The target is a protein containing a HicB-like antitoxin domain, modelled with this sequence: MKKAFRYNIIFRPEPEGGFTAIIPSLPGCVTHGRNLLEAKRMATDAIEGYIASLEKHKEPIPNDEENFFASVEVKSIHVHG

The starting binder is a 120-residue nanobody: QWQLVESGGGLVQAGGSLRLSCTASGFTFRLYVMGWYRQTAGNEREWVALINTRGHQQYADSVKGRFTISRDNAKNTVYLQMNSLKPEDTAVYYCTALRQIGAQGLKKYWGQGTPVTVSS

Predicted complex (target, then binder):
Amino acid sequence: MKKAFRYNIIFRPEPEGGFTAIIPSLPGCVTHGRNLLEAKRMATDAIEGYIASLEKHKEPIPNDEENFFASVEVKSIHVHG
Amino acid sequence: QWQLVESGGGLVQAGGSLRLSCTASGFTFRLYVMGWYRQTAGNEREWVALINTRGHQQYADSVKGRFTISRDNAKNTVYLQMNSLKPEDTAVYYCTALRQIGAQGLKKYWGQGTPVTVSS
């Protein structure tokens, strides 16, 4: 009934300033904000619009409720470009 | 080779309107989030608006209520309708195309820009 949906967001600082927000579980749900606060607000709005579109078209609605991101540090990475 | 070609810029009096267009080629337009940025002399680029692949529109606070972004996937074109223009809207306007690649990657294209001058 009152199921909360949670979505993980990747915030990417841009060379031109601000942050791009990517919601990996919602393909193509990408937005922007001039700082992290605005980027989070824009991401929330974009997610809500995306979900509304999925509902309207009777498509499955992803949920990150059981998903999370983690980070590890690795050593001695050699990159050739 | 990909292209983003802006048009519709020019000189307009304050209170007036302009419609910018950006026509894309060389990539699958419907898969890209389309957007507009602007840059004034001596300042950083400012995000203006975007429209995602499902048609959801978002705007910077400074233009909300005055500008409308839209897209026509059949014509590979994104539009920016700019109403109630102010001298502060004077800038070079850049079209952008963004596509998420994998979990955290982005492919991003920039147009060359179309100048807009709003005189008082």

Numbering is sequential along each chain and follows no antibody scheme. The site has a helical part and a strand part. The binder's CDR2 loop lies against the target's helical residues Met42, Asp45, Ala46, Gly49, Tyr50 and Ser53 and reaches the strand residue Thr31. CDR3 covers target Ile10, Arg12, Thr20, Ile22 and Val30 on the strands, while the framework also meets target Glu16 and His32.

All structures and changes in binding described here are predicted, not measured. Each variant is made from the best design so far, called the template, and compared with it.

## Variant 1: Tyr59Gln

The substitution is tyrosine 59 to glutamine in CDR2, where the tyrosine only grazes target Met42. In the prediction, it neither helps nor hurts binding. Glutamine makes the same marginal contact, which suggests that this side chain contributes little to the interface. The template keeps tyrosine.

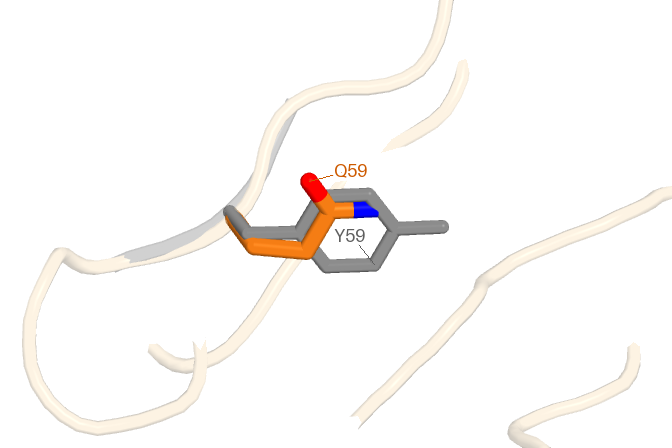
Tyrosine 59 to glutamine, with the old side chain gray and the new one orange; target residues, blue in close-ups, are too distant to appear here. Only one of the repeated predictions is pictured each time, with dashes for its possible hydrogen bonds; the text follows the consensus of the predictions, so the two can differ.

## Variant 2: Arg54Asn

The binder is altered by changing arginine 54 to asparagine in CDR2. The arginine rests against target Tyr50 and Ser53, hydrogen bonds to that serine and forms a salt bridge with target Glu59. The predicted grip stays as it was, and arginine is retained.

Asparagine keeps only the packing against Ser53, while binder Asn52 gains a hydrogen bond to the backbone of target Val30. That bond may offset the losses.

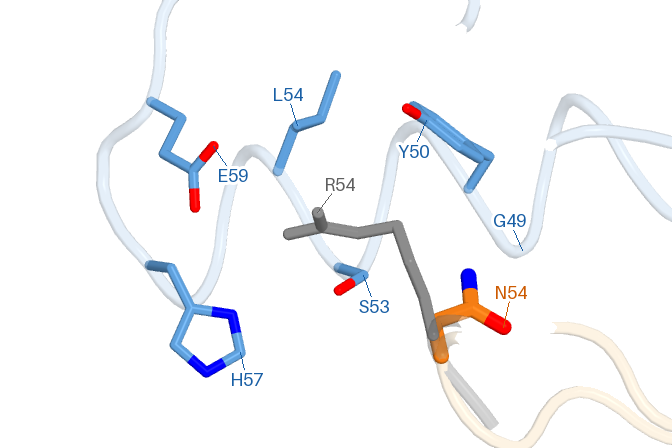
Arginine 54 to asparagine, with target Tyr50, Ser53 and Glu59.

## Variant 3: Leu98Val

Binder Leu98, in CDR3, sits against target Val30. For the leucine 98 to valine variant, binding is predicted to improve. The shorter valine hardly reaches Val30, so the contacts do not explain the gain. Val98 enters the template.

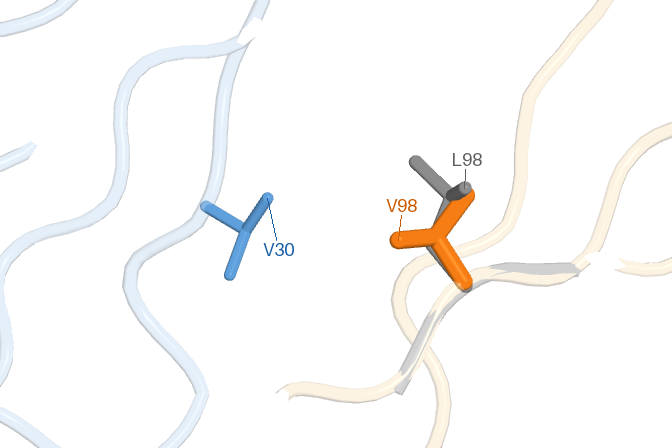
Leucine 98 to valine, beside target Val30.

## Variant 4: Leu106Asn

Leucine 106 to asparagine replaces a CDR3 side chain that lies across target Arg12, Thr20 and Ile22. The computed effect on binding is unfavorable. The variant cannot be placed reliably on the target, so its contacts are unknown. Asparagine is close to leucine in size, but its polar amide is probably a poor partner for the nonpolar parts of these side chains.

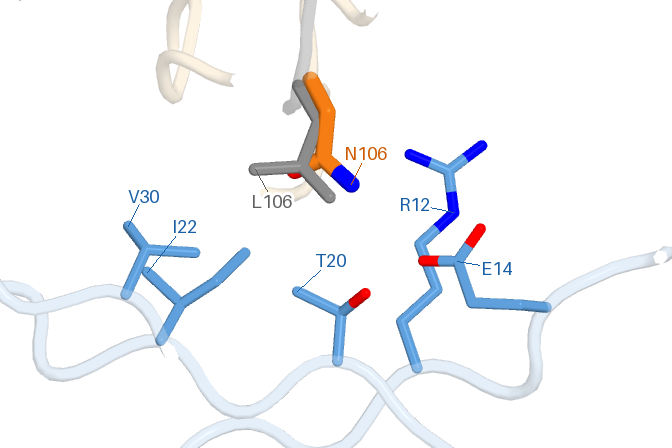
Leucine 106 to asparagine, with target Arg12, Thr20 and Ile22.

## Variant 5: Leu106Gly

Leucine 106 to glycine removes the side chain covering target Arg12, Thr20 and Ile22. With glycine in place, modelled binding is weaker than for the template.

The glycine backbone hydrogen bonds to Arg12. Elsewhere, binder Val33 meets target Val30, and binder Thr53 and Gln100 engage target Gly28. These additions apparently cannot replace the leucine's hydrophobic packing, and Leu106 stays.

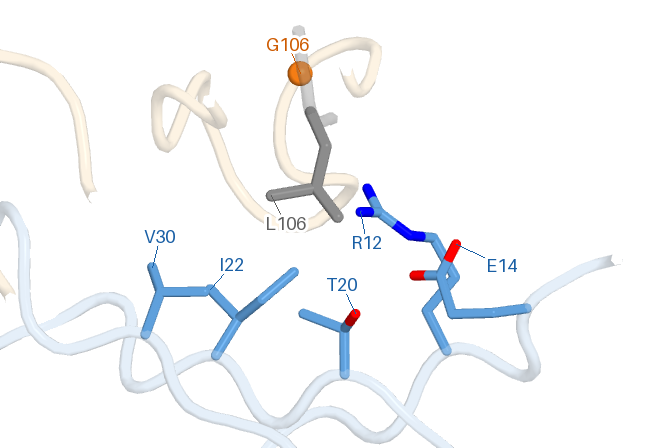
Leucine 106 to glycine, with target Arg12, Thr20, Ile22 and Val30.

## Variant 6: His56Tyr

In CDR2, His56 hydrogen bonds to the side chain and backbone of target Asp45 and lies over target Ala46 and Gly49. Histidine 56 to tyrosine is evaluated and neither raises nor lowers predicted binding.

Tyrosine loses the backbone bond but still hydrogen bonds to Asp45 and packs against all three residues. Either polar ring seems to suit this stretch of helix, where alanine and glycine leave room. Histidine is kept.

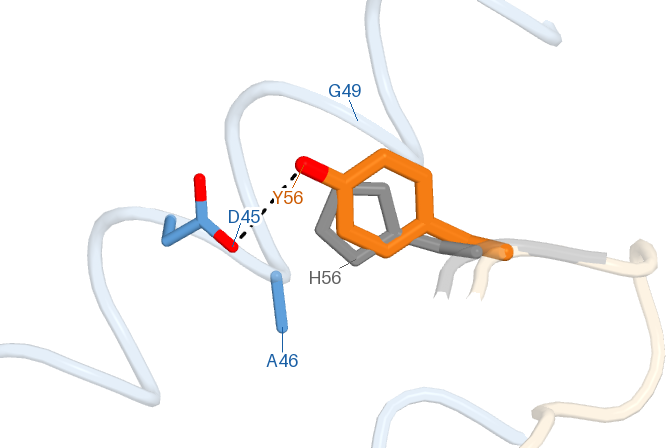
Histidine 56 to tyrosine, with target Asp45, Ala46 and Gly49.

## Variant 7: Arg54Leu

Arginine 54 to leucine alters the binder where it meets target Tyr50, Ser53 and Glu59. Its modelled grip loosens. Leucine touches only Tyr50, without the hydrogen bond or salt bridge. Asparagine gives up both at no evident cost, so the trouble may be a nonpolar group in partly polar surroundings, with no compensating bond elsewhere.

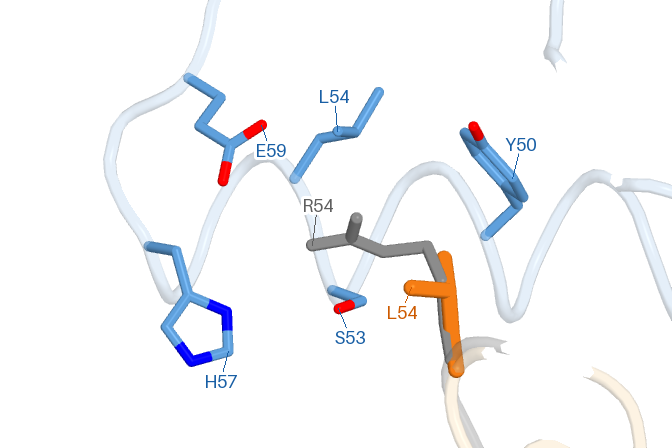
Arginine 54 to leucine, with target Tyr50, Ser53 and Glu59.

## Variant 8: Arg54Trp

Arginine 54 to tryptophan puts a double ring in place of the flexible chain that reaches target Tyr50, Ser53 and Glu59. Binding is expected to deteriorate sharply. No dependable model of the complex emerges. One possibility is that so large and rigid a group cannot fit beside the helix.

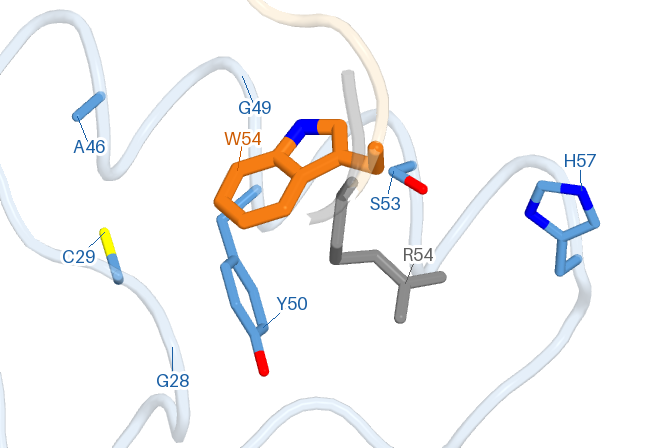
Arginine 54 to tryptophan, with target Gly49, Tyr50, Ser53 and His57.

## Variant 9: Val98Tyr

Valine 98 to tyrosine changes the CDR3 residue that just brushes target Val30. The predicted effect on binding is essentially null, and valine stays.

Tyrosine finds no lasting contact. Nearby interactions shift: binder Val33 gains packing against target Gly28 and Val30, for example, while hydrogen bonds to target Thr31 and His32 disappear. Position 98 seems to need no direct contact, and size alone cannot explain why valine outranks leucine.

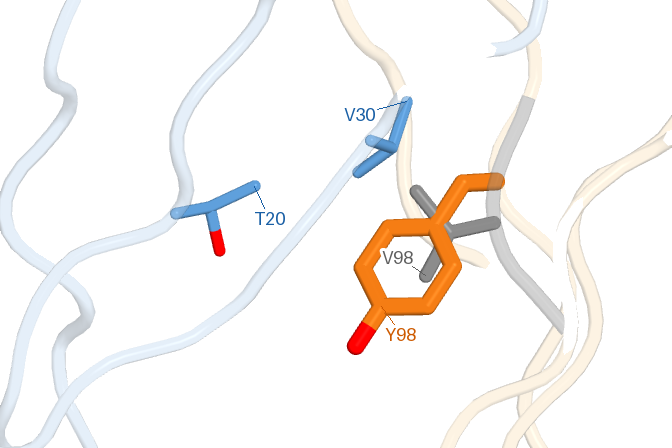
Valine 98 to tyrosine, with target Thr20 and Val30.

## Variant 10: Arg54Tyr

The substitution is arginine 54 to tyrosine, again at the contact with target Tyr50, Ser53 and Glu59. With tyrosine in place, predicted binding is weaker than for the template. The ring preserves packing against Tyr50 and Ser53 but makes neither polar interaction, suggesting that covering this surface is not enough. Arg54 remains.

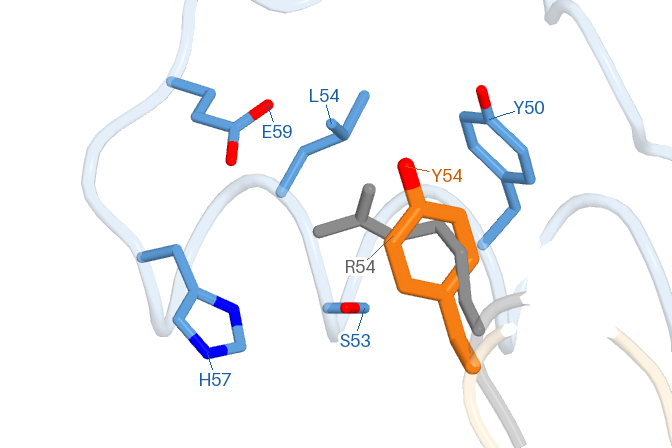
Arginine 54 to tyrosine, with target Tyr50, Ser53 and Glu59.

## Variant 11: Val33Glu

Binder Val33, in CDR1, lightly touches target Gly28 and Val30. On evaluation, valine 33 to glutamate hurts computed binding. Glutamate packs against Val30, and binder Gln100 gains a hydrogen bond to the Gly28 backbone. The likely cost is drawing a charged group out of water with no positive partner to meet it.

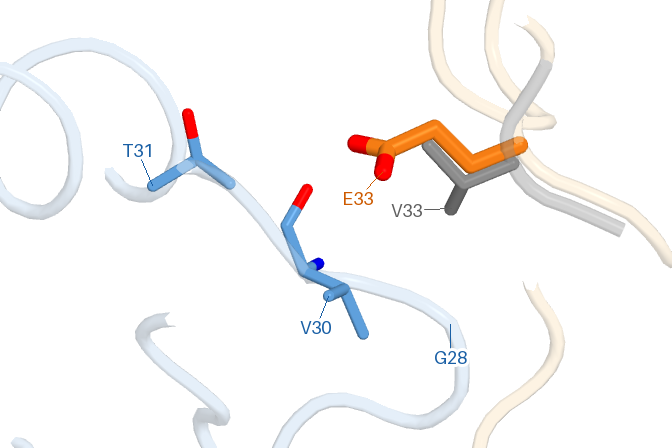
Valine 33 to glutamate, with target Gly28 and Val30.

## Variant 12: Asn52Asp

The binder is altered by asparagine 52 to aspartate, at a CDR2 position that skims target Gly28. Its predicted hold on the target slackens.

Aspartate makes only glancing contact with target Gly28 and Tyr50. Binder Val33 and Thr53 gain packing, but binder Tyr37 loses its hydrogen bond to target His32. Since the side chain hardly changes shape, its new charge is the probable cause.

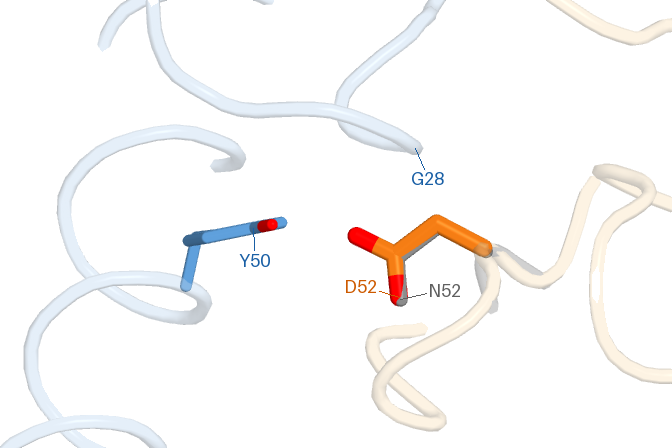
Asparagine 52 to aspartate, with target Gly28 and Tyr50.

## Variant 13: Asn52Ile

Asparagine 52 to isoleucine replaces the same amide near target Gly28 with a branched hydrocarbon. For this variant, predicted binding improves greatly.

Isoleucine packs against target Tyr50. Its neighbor, binder Thr53, now rests on target Gly28 and hydrogen bonds to its backbone, and binder Val33 settles against target Val30. Binder Asp61 also no longer sits close to the like-charged target Glu38. A nonpolar side chain probably suits the Tyr50 ring and helps seat the whole loop. Ile52 joins Val98 in the template.

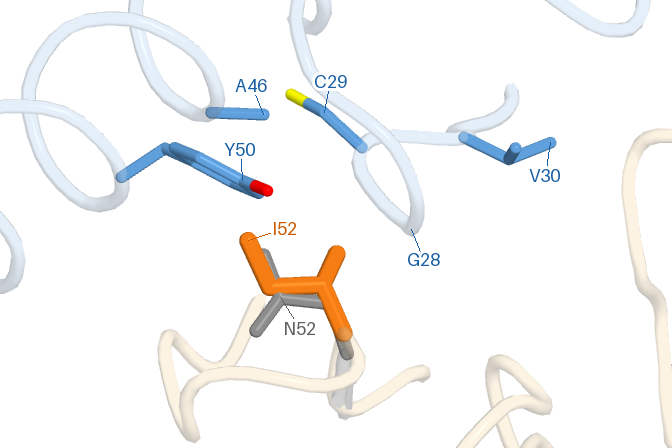
Asparagine 52 to isoleucine, with target Gly28, Val30 and Tyr50.

## Variant 14: Leu106Ile

Leucine 106 to isoleucine moves the branch point of the side chain lying on target Arg12, Thr20 and Ile22. The computed effect is neutral, so leucine is kept. Isoleucine touches the same residues. Taken with asparagine and glycine, this suggests that hydrophobic bulk matters more here than exact shape.

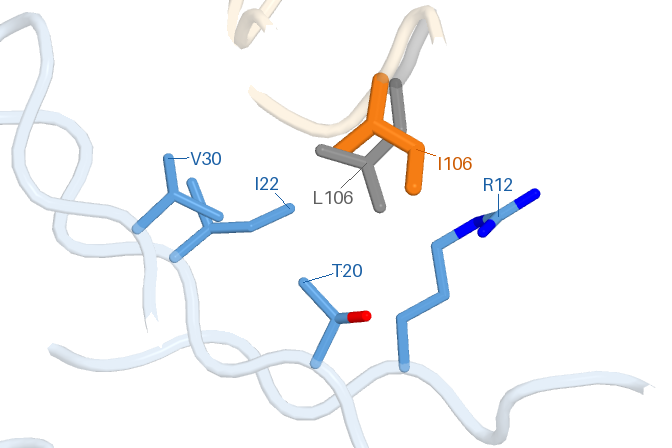
Leucine 106 to isoleucine, with target Arg12, Thr20 and Ile22.

## Variant 15: Gln58Tyr

Glutamine 58 to tyrosine changes a CDR2 residue that hydrogen bonds to target Thr31, Asp45 and the backbone of Met42, and also leans on that methionine. With tyrosine in place, modelled binding is far weaker than for the template. The bound arrangement is too uncertain to read. Glutamine's amide can both donate and accept hydrogen bonds, and a bulky ring with one hydroxyl probably cannot reproduce its bridge between strand and helix.

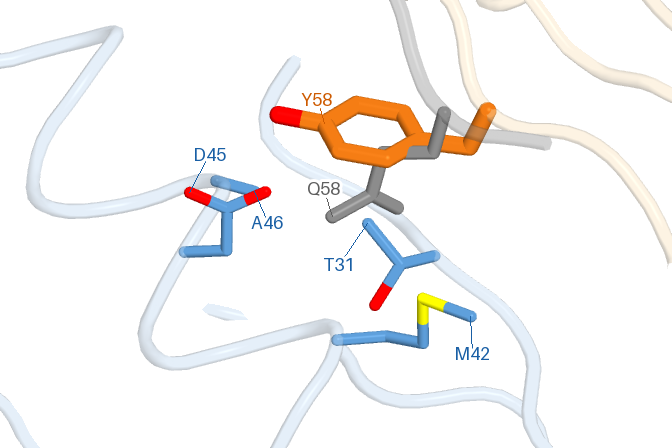
Glutamine 58 to tyrosine, with target Thr31, Met42 and Asp45.

## Variant 16: Gln100Tyr

In CDR3, Gln100 rests against target Ile22. Glutamine 100 to tyrosine is evaluated and is predicted to help binding. Tyrosine has the same partner, while the backbone of binder Gln104 loses a hydrogen bond to target Arg12. The ring plausibly covers the hydrophobic isoleucine well enough to outweigh that loss. Tyr100 is carried forward.

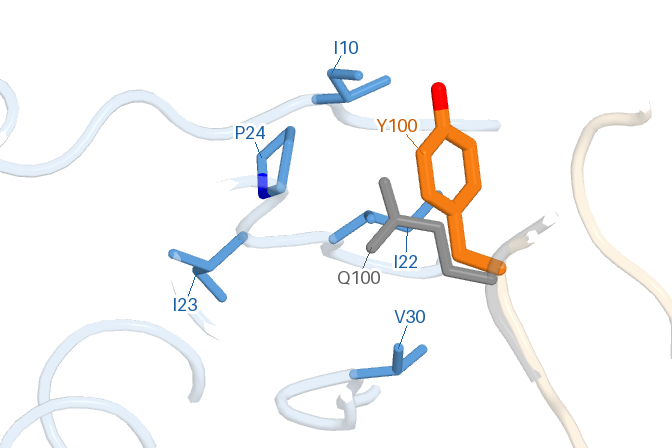
Glutamine 100 to tyrosine, with target Ile10, Ile22 and Val30.

## Variant 17: Tyr100Ile

Tyrosine 100 to isoleucine exchanges the ring on target Ile22 for an aliphatic side chain. The binder's predicted grip is thereby loosened.

Isoleucine reaches both target Ile22 and Val30. However, binder Thr53 loses its hydrogen bonds to target Gly28, and binder Leu106 comes off Ile22. Hydrophobicity alone seems insufficient, and the ring's shape may support the surrounding contacts. Tyrosine stays.

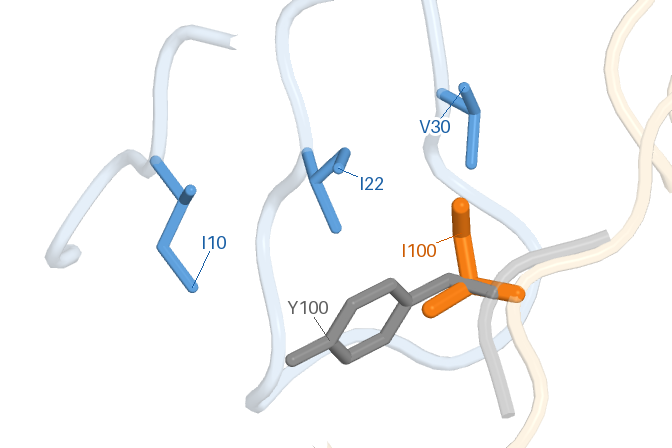
Tyrosine 100 to isoleucine, with target Ile10, Ile22 and Val30.

## Variant 18: Leu50Ile

Binder Leu50, in CDR2, lies against target Thr31. For the leucine 50 to isoleucine variant, binding is expected to deteriorate.

Isoleucine touches target His32 as well as Thr31, and binder His56 gains a bond to the backbone of target Asp45. Hydrogen bonds are lost between binder Tyr37 and target Glu14 and between the backbones of binder Thr53 and target Gly28. Branching nearer the backbone may nudge these partners out of alignment.

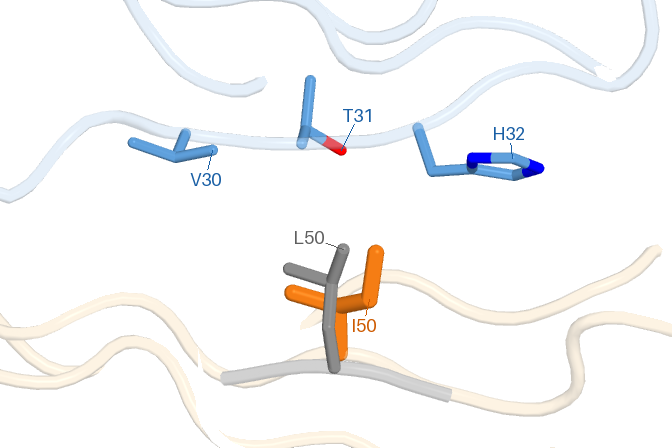
Leucine 50 to isoleucine, with target Val30, Thr31 and His32.

## Variant 19: Val33Ile

Valine 33 to isoleucine adds one carbon to a side chain that now packs against target Gly28 and Val30. The predicted effect on binding is unfavorable. Isoleucine has the same partners, so the contacts offer no explanation, though space here may be tight.

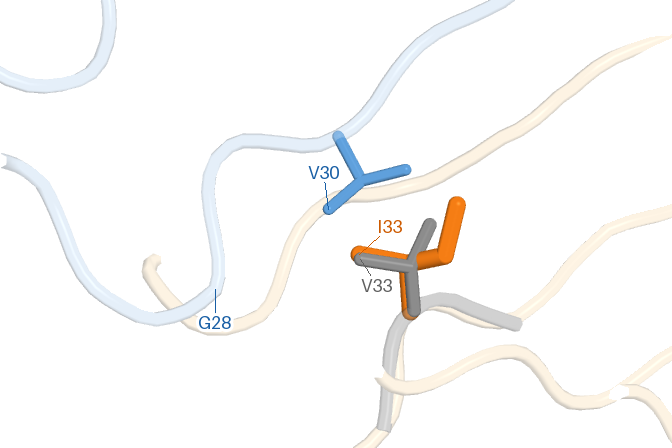
Valine 33 to isoleucine, with target Gly28 and Val30.

## The resulting design

The best design combines leucine 98 to valine, asparagine 52 to isoleucine and glutamine 100 to tyrosine. Its predicted binding is far better than that of the starting nanobody, and its interface is modelled with confidence.

Its sequence is: QWQLVESGGGLVQAGGSLRLSCTASGFTFRLYVMGWYRQTAGNEREWVALIITRGHQQYADSVKGRFTISRDNAKNTVYLQMNSLKPEDTAVYYCTAVRYIGAQGLKKYWGQGTPVTVSS

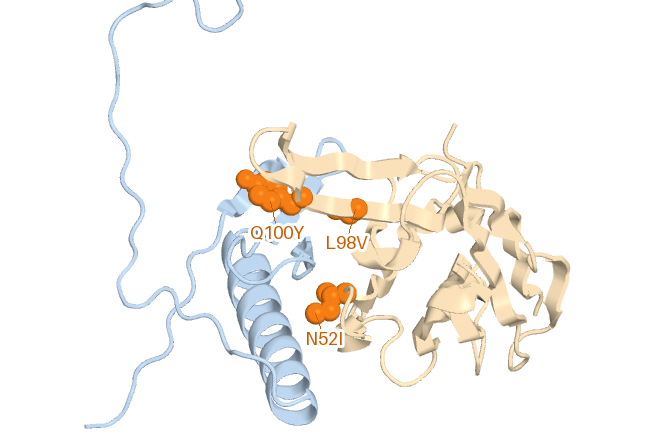
The whole final complex, with the target pale blue, the binder pale orange and the side chains that differ from the start as orange spheres.

## What this target wants from a binder

On the target's strands, the predictions favor nonpolar cover from CDR3: leucine or isoleucine at binder position 106 over target Arg12, Thr20 and Ile22, and tyrosine at 100 against Ile22. At binder position 98, valine is preferred to leucine and tyrosine does about as well, though neither makes much contact.

In CDR2, they favor isoleucine at 52 against target Tyr50, which brings the largest gain, together with polar side chains along the helix. These are glutamine at 58 to bridge target Thr31, Met42 and Asp45, histidine or tyrosine at 56, and arginine at 54, where asparagine is comparable in the starting design. Binder Lys108 also forms salt bridges with target Glu14 and Glu16, although no variant tests their value.

The predictions disfavor negative charge at binder positions 33 and 52, asparagine or glycine at 106, and leucine or tyrosine at 54. Tryptophan at 54 and tyrosine at 58 fare worst. Hydrophobic positions are selective about shape too, and isoleucine is best avoided as a replacement for binder Val33, Leu50 or Tyr100.